Mutating a minibinder against an OmpA-OmpF porin

The target is an OOP family OmpA-OmpF porin from Rhodobacterales.

Target sequence: MIRAAVVTALLCAWPAFAAELDLPSASMTATDSTPAGTVRLPEAPWAPGAAVPATEGAIRRSVFVVPEAGFTTLQLIAPMRDALGQDGYTQVFSCADAQCGGFDFRFQLDLIGEPDMHVDLGDYRYILMRKPGGDPHSVAMVASSAGRTGFVHVTEVSDSELRDIAVDPMPPETEVELAESPNISDVPDILETMTSTGRAVLADLQFGTGAATLDDEAYASLTALADWLDANPSARIVLVGHTDAVGSLAANTSLSQRRAEAVADRLRQRYGTDATQVQAAGAGYLAPLSSNLTAEGRAANRRVEVVLLSLEQ

Starting binder: MKRNYDDKNYSKNYQTVRHTDDIILYIIFEDGKIYLYRYDKITKEEEFIEEFDTLSEAEKKYRELV

Computed backbone of the complex, before any changes:
């Protein structure tokens, strides 16, 4: 019995390179919120005459994009599903393509529109997850693609009264986790990465667990980014904050938003970057770069990315 | 282009139903009708396919095209 498990572990050591392709590198490119609204969250395939459950609350919608990688819809949606599962959400319903019920199912969904989100009816996947008492209590995900570019739409529903009256739960954080000094030789060229793939990790930035403030240092990534933006006044970027899966989704969304805002403020205040060139958004733990099951993966997930939205020629 | 696709000039009320490297099939909802179009991303040509009263009829035509 135990020896068979050891043999299975040896088989799991097989293809050394599969782990590097386990998690798509997704970046948030669109988001909106409705403080009090209603959204239909299907719990079954479409059927004639079947009522679709209406869910009331505070609604946040987000679109995540994985450019030019050719991931399947399962590969696109699984990191978000798994992150939510680690936080105690359970899957209520899932379907793919024709299993969902064709056009009738697709057009029950309330999604951010073109061109920010795309759904190919021949290749999409829907997952609804819930955590009673959670914040959000419901998360619906739709993954699809357009050519080789992947898209994941996320709908979060929370109790509207909690959203309306919540003072920012940014605790007065006095805990600062000592960040390891970045090895400059390991920092990638963010400008080349951003312009070639559409995004880059600002790997030299340091935030402690729960902290939203940058140290008062000069960061090479921000110097390079600011100089590039000054040379390219038509460029528009969004800074997207990310967290590990420690804590609730709502708290991590707020923390990641504030971290992205702190970076945007640093660009504007220290470097004079034009405010119209820089936006900030928080993805919480929904788009992990690495597994949250290891300390190394959690550290990689605590990051801010730059996403290039536009550059006129 | 800043976007993955070259279709920012489409009507705000359109909805994509098929999006490949080469074509976009999309529908427009207007006055209780459903209008199906094809956009060829290579030639940049737009073609009206057909109009329908129901999503089921539109989907039947869509399945003939894919």
């Amino acid at each position: 019995m135990i020896r068979a498990a050891v043999v299975t572990a040896l088989l799991c050591a097989w293809p050394a390179f599969a782990a590097e392709l386990d998690l798509p590198s997704a970046s948030m490119t669109a988001t909106d919120s409705t403080p009090a609204g209603t959204v239909r969250l299907p719990e079954a395939p479409w059927a004639p005459g079947a009522a679709v459950p209406a869910t009331e609350g505070a609604i946040r919608r987000s679109v995540f994009v994985v450019p030019e990688a050719g991931f399947t819809t399962l590969q696109l949606i699984a990191p978000m599903r798994d992150a939510l599962g680690q936080d105690g959400y359970t899957q209520v319903f899932s379907c793919a393509d024709a299993q969902c019920g064709g056009f009738d199912f697709r057009f029950q969904l309330d999604l951010i529109g073109e061109p920010d989100m795309h759904v190919d009816l021949g290749d999409y996947r829907y997952i609804l997850m819930r955590k009673p008492g959670g914040d959000p209590h419901s998360v619906a995900m739709v993954a699809s693609s357009a050519g080789r570019t992947g898209f994941v739409h996320v709908t979060e529903v929370s109790d509207s009264e909690l959203r309306d009256i919540a003072v920012d739960p940014m605790p007065p954080e006095t805990e600062v986790e000592l960040a390891e000094s970045p090895n400059i030789s390991d920092v990638p060229d963010i400008l080349e990465t951003m312009t070639s793939t559409g995004r880059a990790v600002l790997a030299d930035l340091q935030f402690g667990t729960g902290a939203a403030t940058l140290d008062d240092e000069a960061y090479a990534s921000l110097t390079a980014l600011a100089d590039w933006l000054d040379a390219n006044p038509s460029a528009r970027i969004v800074l997207v904050g990310h967290t590990d899966a420690v804590g609730s989704l709502a708290a991590n969304t707020s923390l990641s938003q504030r971290r992205a805002e702190a970076v945007a403020d640093r660009l504007r205040q220290r470097y004079g970057t034009d405010a119209t060139q820089v936006q900030a958004a928080g993805a919480g733990y929904l788009a992990p770069l690495s597994s949250n099951l290891t300390a190394e993966g959690r550290a990689a997930n605590r990051r801010v990315e730059v996403v290039l939205l536009s550059l006129e020629q | 282009m800043k976007r993955n696709y070259d279709d920012k000039n489409y009507s705000k009320n359109y909805q994509t139903v098929r999006h490949t490297d080469d074509i976009i099939l999309y529908i427009i909802f207007e006055d209780g009708k459903i209008y199906l179009y094809r956009y060829d991303k290579i030639t940049k040509e737009e073609e009206f396919i057909e109009e329908f009263d129901t999503l089921s009829e539109a989907e039947k035509k869509y399945r003939e095209l894919v």

All structures here are computed, and every change in binding is a model's prediction for the interface, not a measurement.

1. Problem: With the starting binder as our template, the design to beat, what do Q15L in strand 1 and A58H in the helix do? Solution: Predicted affinity is lower, and the mutant has no reliable pose. Leucine cannot repeat Q15's hydrogen bond to target R106, and histidine may crowd target F103, which A58 touches. Either could be responsible.

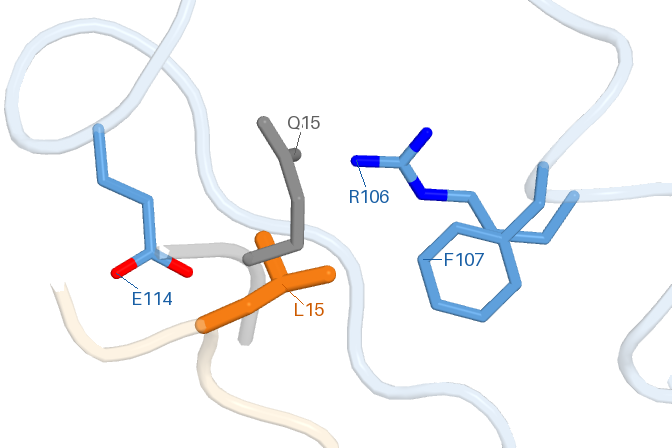
Q15L near target R106, F107 and E114, with the old side chain gray, the new one orange and target residues blue. These views use one predicted model apiece and draw its polar contacts as dashes; only those that persist from model to model count as bonds in the text.

2. Problem: How does the template take I27Y and F29V in strand 2, with E59A in the helix? Solution: The mutant is predicted to bind far more weakly and cannot be placed with confidence. I27 and F29 normally rest against target F107, while E59 lies on target G102 and F103 and hydrogen-bonds to the F103 backbone. Disturbing both aromatic sites probably costs too much.

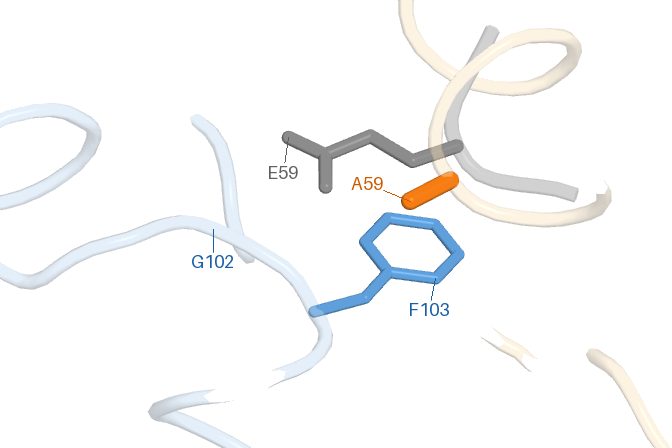
E59A, overlaid on the template's pose, with target G102 and F103.

3. Problem: What about the loop mutations K2V and Y14T? Solution: Predicted affinity is essentially unchanged, so the template stays. Position 2 makes no lasting contact, and either residue at 14 only grazes target E114.

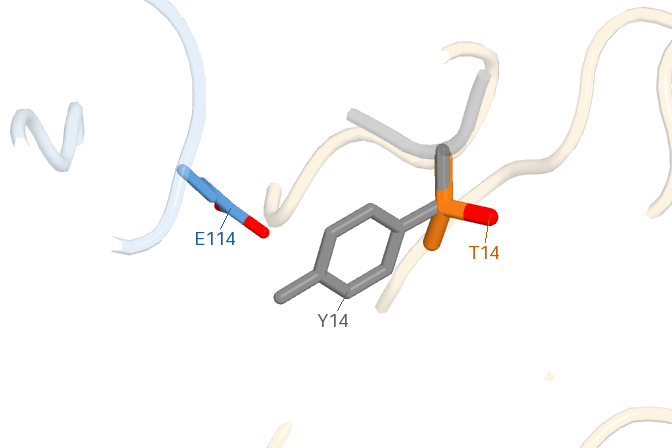
Y14T beside target E114.

4. Problem: What follows from Y10V in a loop, H19I in strand 1 and A58T in the helix? Solution: The mutant outperforms in silico and becomes the template. I19 keeps the histidine's contact with target A146, adds target H118 and forms a backbone hydrogen bond with target G147. Isoleucine favors strands, which may help, though its contribution is not isolated. T58 still touches target F103, and V10 stays clear. Binder Y62 also exchanges a hydrogen bond to target G122 for one to target D120.

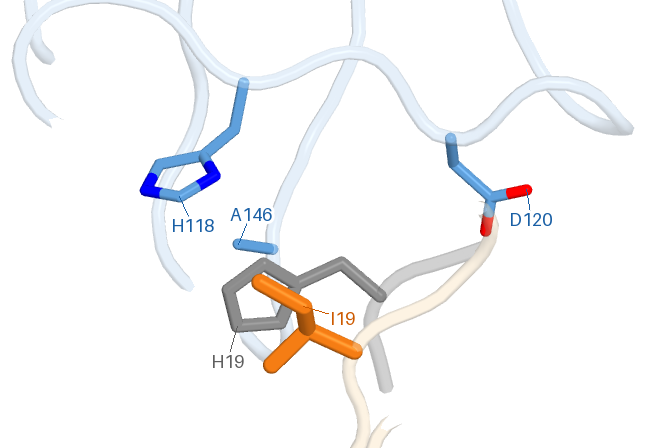
H19I among target H118, D120 and A146.

5. Problem: Can strand 1 accept R18K while the helix takes E59A? Solution: The pair is predicted to diminish binding sharply, leaving no trustworthy pose. R18 forms a salt bridge with target D120, and lysine keeps the charge but lacks arginine's broad hydrogen-bonding head. E59A, which removes the side chain lying against target F103, is an equally plausible cause.

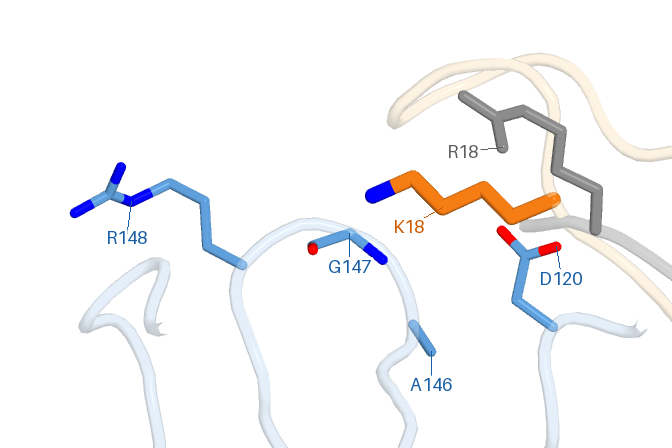
R18K, overlaid on the template's pose, near target D120, A146, G147 and R148.

6. Problem: What happens with V17I and R18E in strand 1, plus Y62T in the helix? Solution: Predicted affinity is much lower, and the pose is uncertain. R18E would put a negative charge beside target D120, likely turning attraction into repulsion. Y62T removes a ring from target F103, and V17I adds bulk where valine meets target F103 and L121.

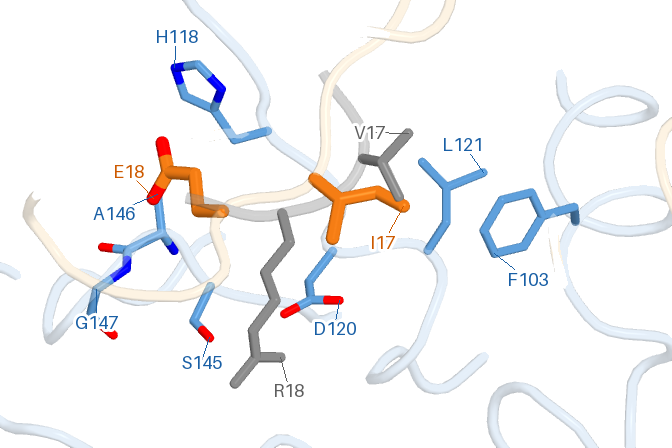
V17I and R18E, overlaid on the template's pose, with target F103, D120 and L121.

7. Problem: How do F29Y, S56R and Y62Q fare together? Solution: They underperform badly in silico, with no dependable pose. The first adds a hydroxyl near target F107, the second puts a long side chain where serine hydrogen-bonds to target D104, and the third takes the ring off target F103 and G122. Their effects cannot be separated.

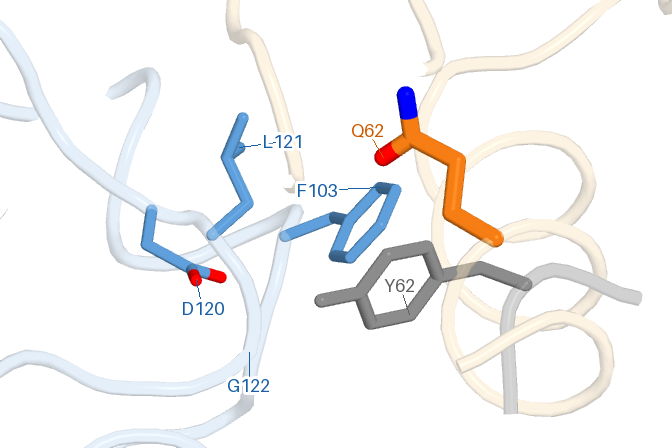
Y62Q, overlaid on the template's pose, near target F103, D120, L121 and G122.

8. Problem: And if we combine N4Q, I19V and Y62E? Solution: This mutant is predicted to bind much more weakly. Position 4 stays off the interface. The shorter V19 keeps target A146 but loses target H118 and the backbone bond to G147. E62 still reaches target F103 but loses G122 and D120, and its charge probably suits this acidic neighborhood poorly.

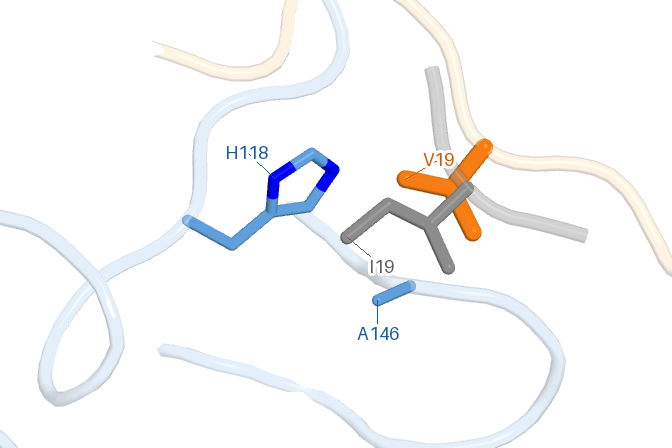
I19V with target H118 and A146.

9. Problem: What is the effect of dropping two hydroxyls, through Y14F in the loop and T16V in strand 1? Solution: Predicted affinity is lower. F14 loses a faint contact with target E114. V16 touches target E114 and H118 but makes neither of threonine's hydrogen bonds to E114. Whether those bonds account for the drop is unclear.

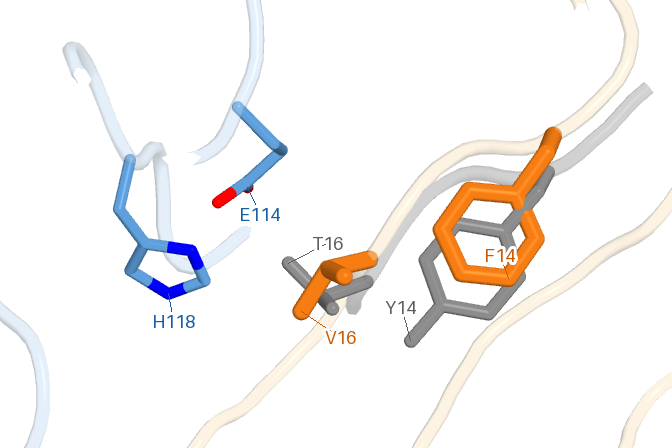
T16V and Y14F near target E114 and H118.

10. Problem: What do Y14N and V17W do along the same stretch? Solution: They are predicted to diminish binding. N14 only brushes target F107. V17 nestles against target F103 and L121 and pairs with the L121 backbone, whereas W17 hardly reaches the target. The binder shifts, also losing hydrogen bonds from its T16 and I19, which suggests that tryptophan is too large here.

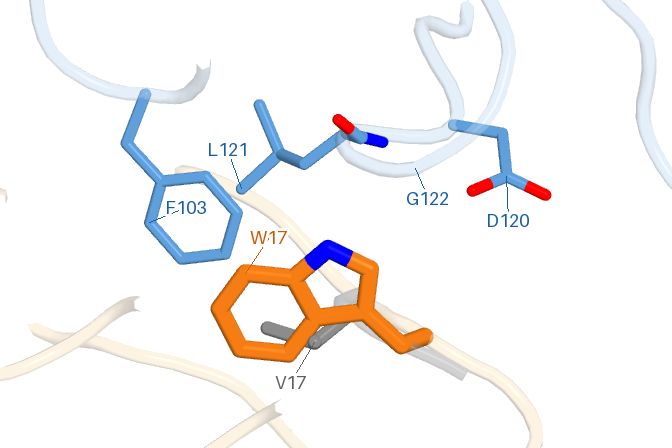
V17W, with the old binder overlaid on the new pose, near target F103, D120, L121 and G122.

11. Problem: How does the combination of I27L, F29V and E59Q compare? Solution: It underperforms by a wide margin in silico. L27 still meets target F107, and Q59 keeps the hydrogen bond to target F103 while losing G102. V29 no longer reaches F107, so the missing ring is a likely, though unproven, cause.

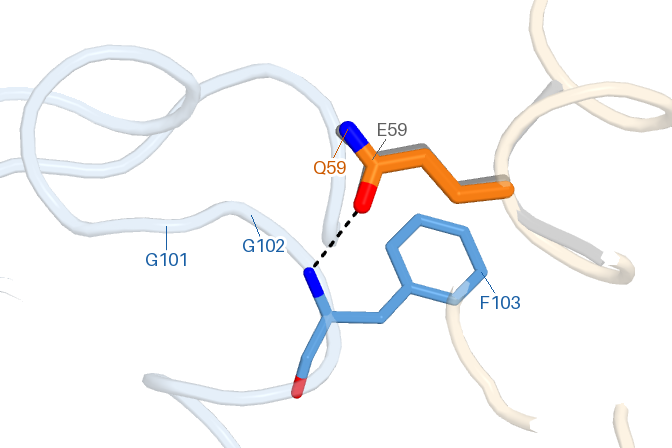
E59Q beside target G101, G102 and F103.

12. Problem: Can aliphatic side chains replace two rings, as in F29L and Y62I? Solution: Predicted affinity is far lower, and no convincing pose emerges. Both positions stay hydrophobic, so at least one probably needs a broad, flat face: 29 against target F107, or 62 against target F103.

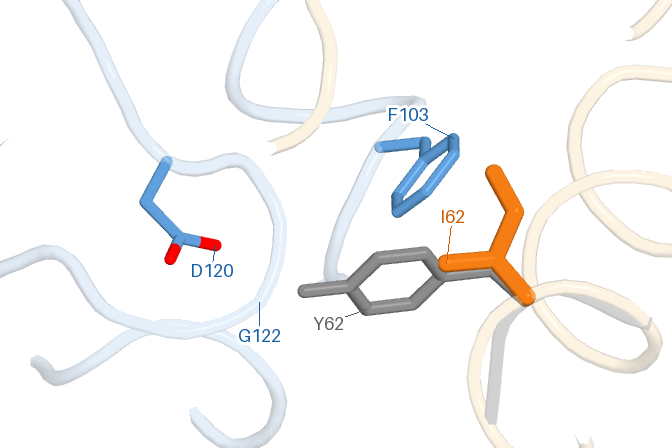
Y62I, overlaid on the template's pose, with target F103, D120 and G122.

13. Problem: What do two prolines do, D7P in a loop and T16P in strand 1? Solution: They are predicted to boost binding, giving a new template. P7 makes no steady contact. P16 rests on target E114 without threonine's hydrogen bonds, so those are evidently dispensable. Binder Y62 gains contact with target L121 and regains its bond to the G122 backbone. Either proline may help by stiffening the chain.

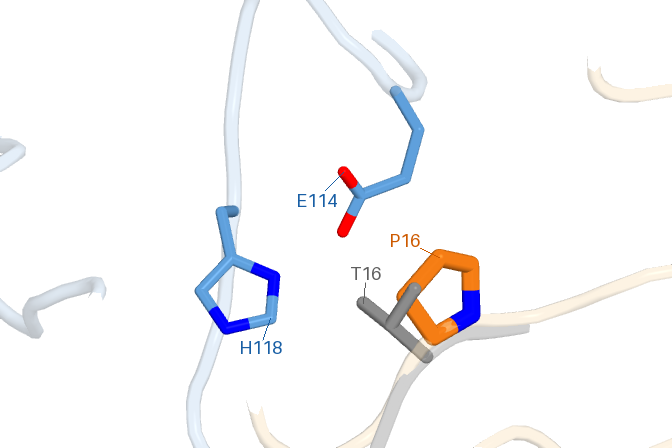
T16P near target E114 and H118.

14. Problem: Now what about P16K, with L55M and R63E in the helix? Solution: The mutant is predicted to bind far more weakly. K16 still touches target E114, and M55 keeps leucine's contacts with target F103, D104 and F107. E63 loses arginine's light contacts, including target D97, and binder S56 loses its bond to target D104. These modest changes explain little, though lost rigidity or repulsion from D97 may contribute.

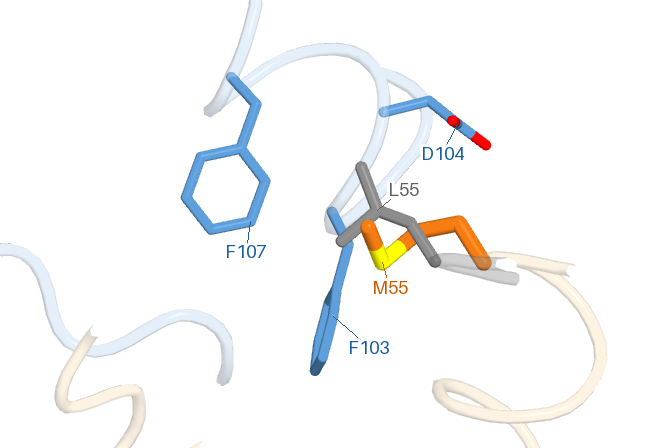
L55M against target F103, D104 and F107.

15. Problem: How do the polar replacements I19S, L55N and E59S perform? Solution: Predicted affinity is much lower, with no well-defined pose. I19 covers target H118 and A146, L55 spans target F103 and F107, and E59 lies along target G102. Small polar side chains probably bury too little of these surfaces.

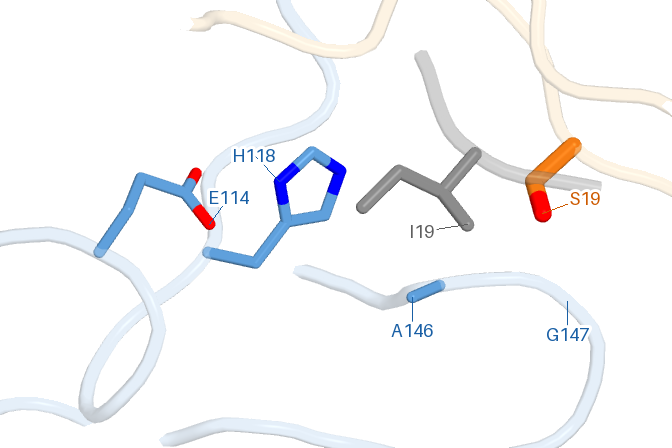
I19S, overlaid on the template's pose, near target E114, H118, A146 and G147.

16. Problem: What comes of S11G in a loop, E50G in strand 4 and Y62F in the helix? Solution: The mutant is predicted to bind more tightly and becomes the template. F62 gives up tyrosine's hydrogen bonds but stays against target F103, L121 and G122, suggesting that the ring matters more than the hydroxyl. G11 skims target E114, binder V10 now settles against it, and G50 makes no steady contact. No single mutation can claim the gain.

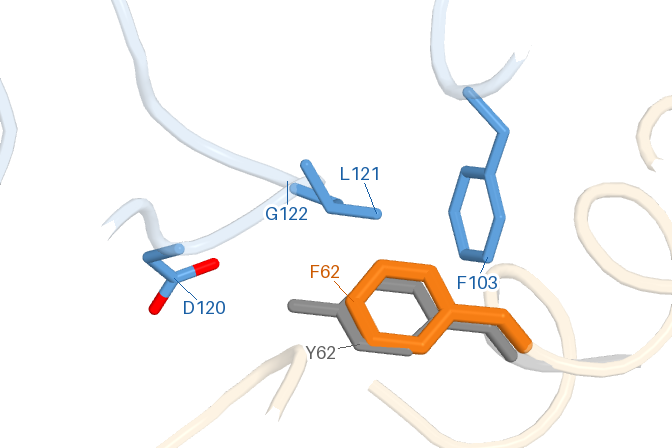
Y62F among target F103, D120, L121 and G122.

17. Problem: What changes with N4P in a loop and S56A in the helix? Solution: Predicted affinity holds about level, and the template is retained. Position 4 remains away from the target. Alanine cannot make serine's hydrogen bond to target D104, so that bond appears to count for little.

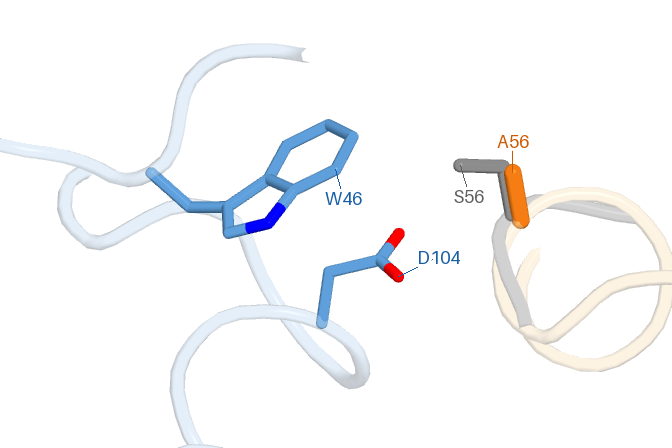
S56A near target W46 and D104.

The best design is mutant 16, which carries D7P, Y10V, S11G, T16P, H19I, E50G, A58T and Y62F. Its predicted affinity is far higher than the starting binder's, and its interface is modelled with confidence.

Final binder: MKRNYDPKNVGKNYQPVRITDDIILYIIFEDGKIYLYRYDKITKEEEFIGEFDTLSETEKKFRELV

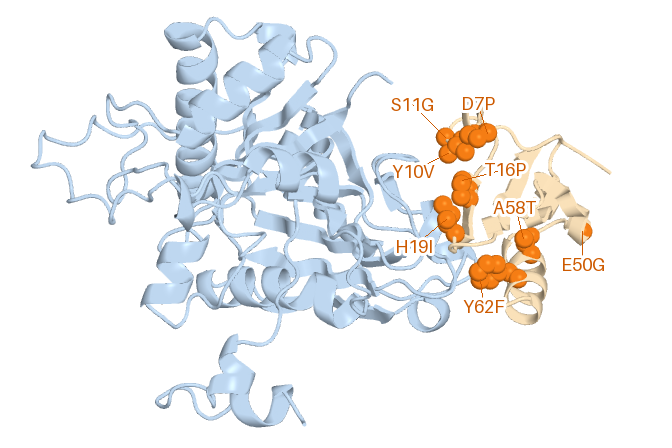
The final complex, with the target pale blue, the binder pale orange and side chains that differ from the start as orange spheres.

What does this target want? The predictions favor nonpolar cover for its F103 and F107: an aromatic ring at binder position 62, phenylalanine at 29, and I27 and L55 alongside. They also favor a strand with compact V17 paired to target L121, positive R18 at target D120 and I19 reaching target H118 and G147. The best design has proline at 16 against target E114, E59 on the target's F103 backbone and R63 in a salt bridge with target D97, while side-chain hydrogen bonds from 16, 56 and 62 appear optional. Since the mutations came in groups, these preferences are inferences, as are the things to avoid: losing the rings at 29 or 62, great bulk at 17, shorter side chains at 19 or 59, and negative charge facing target D120 or D97.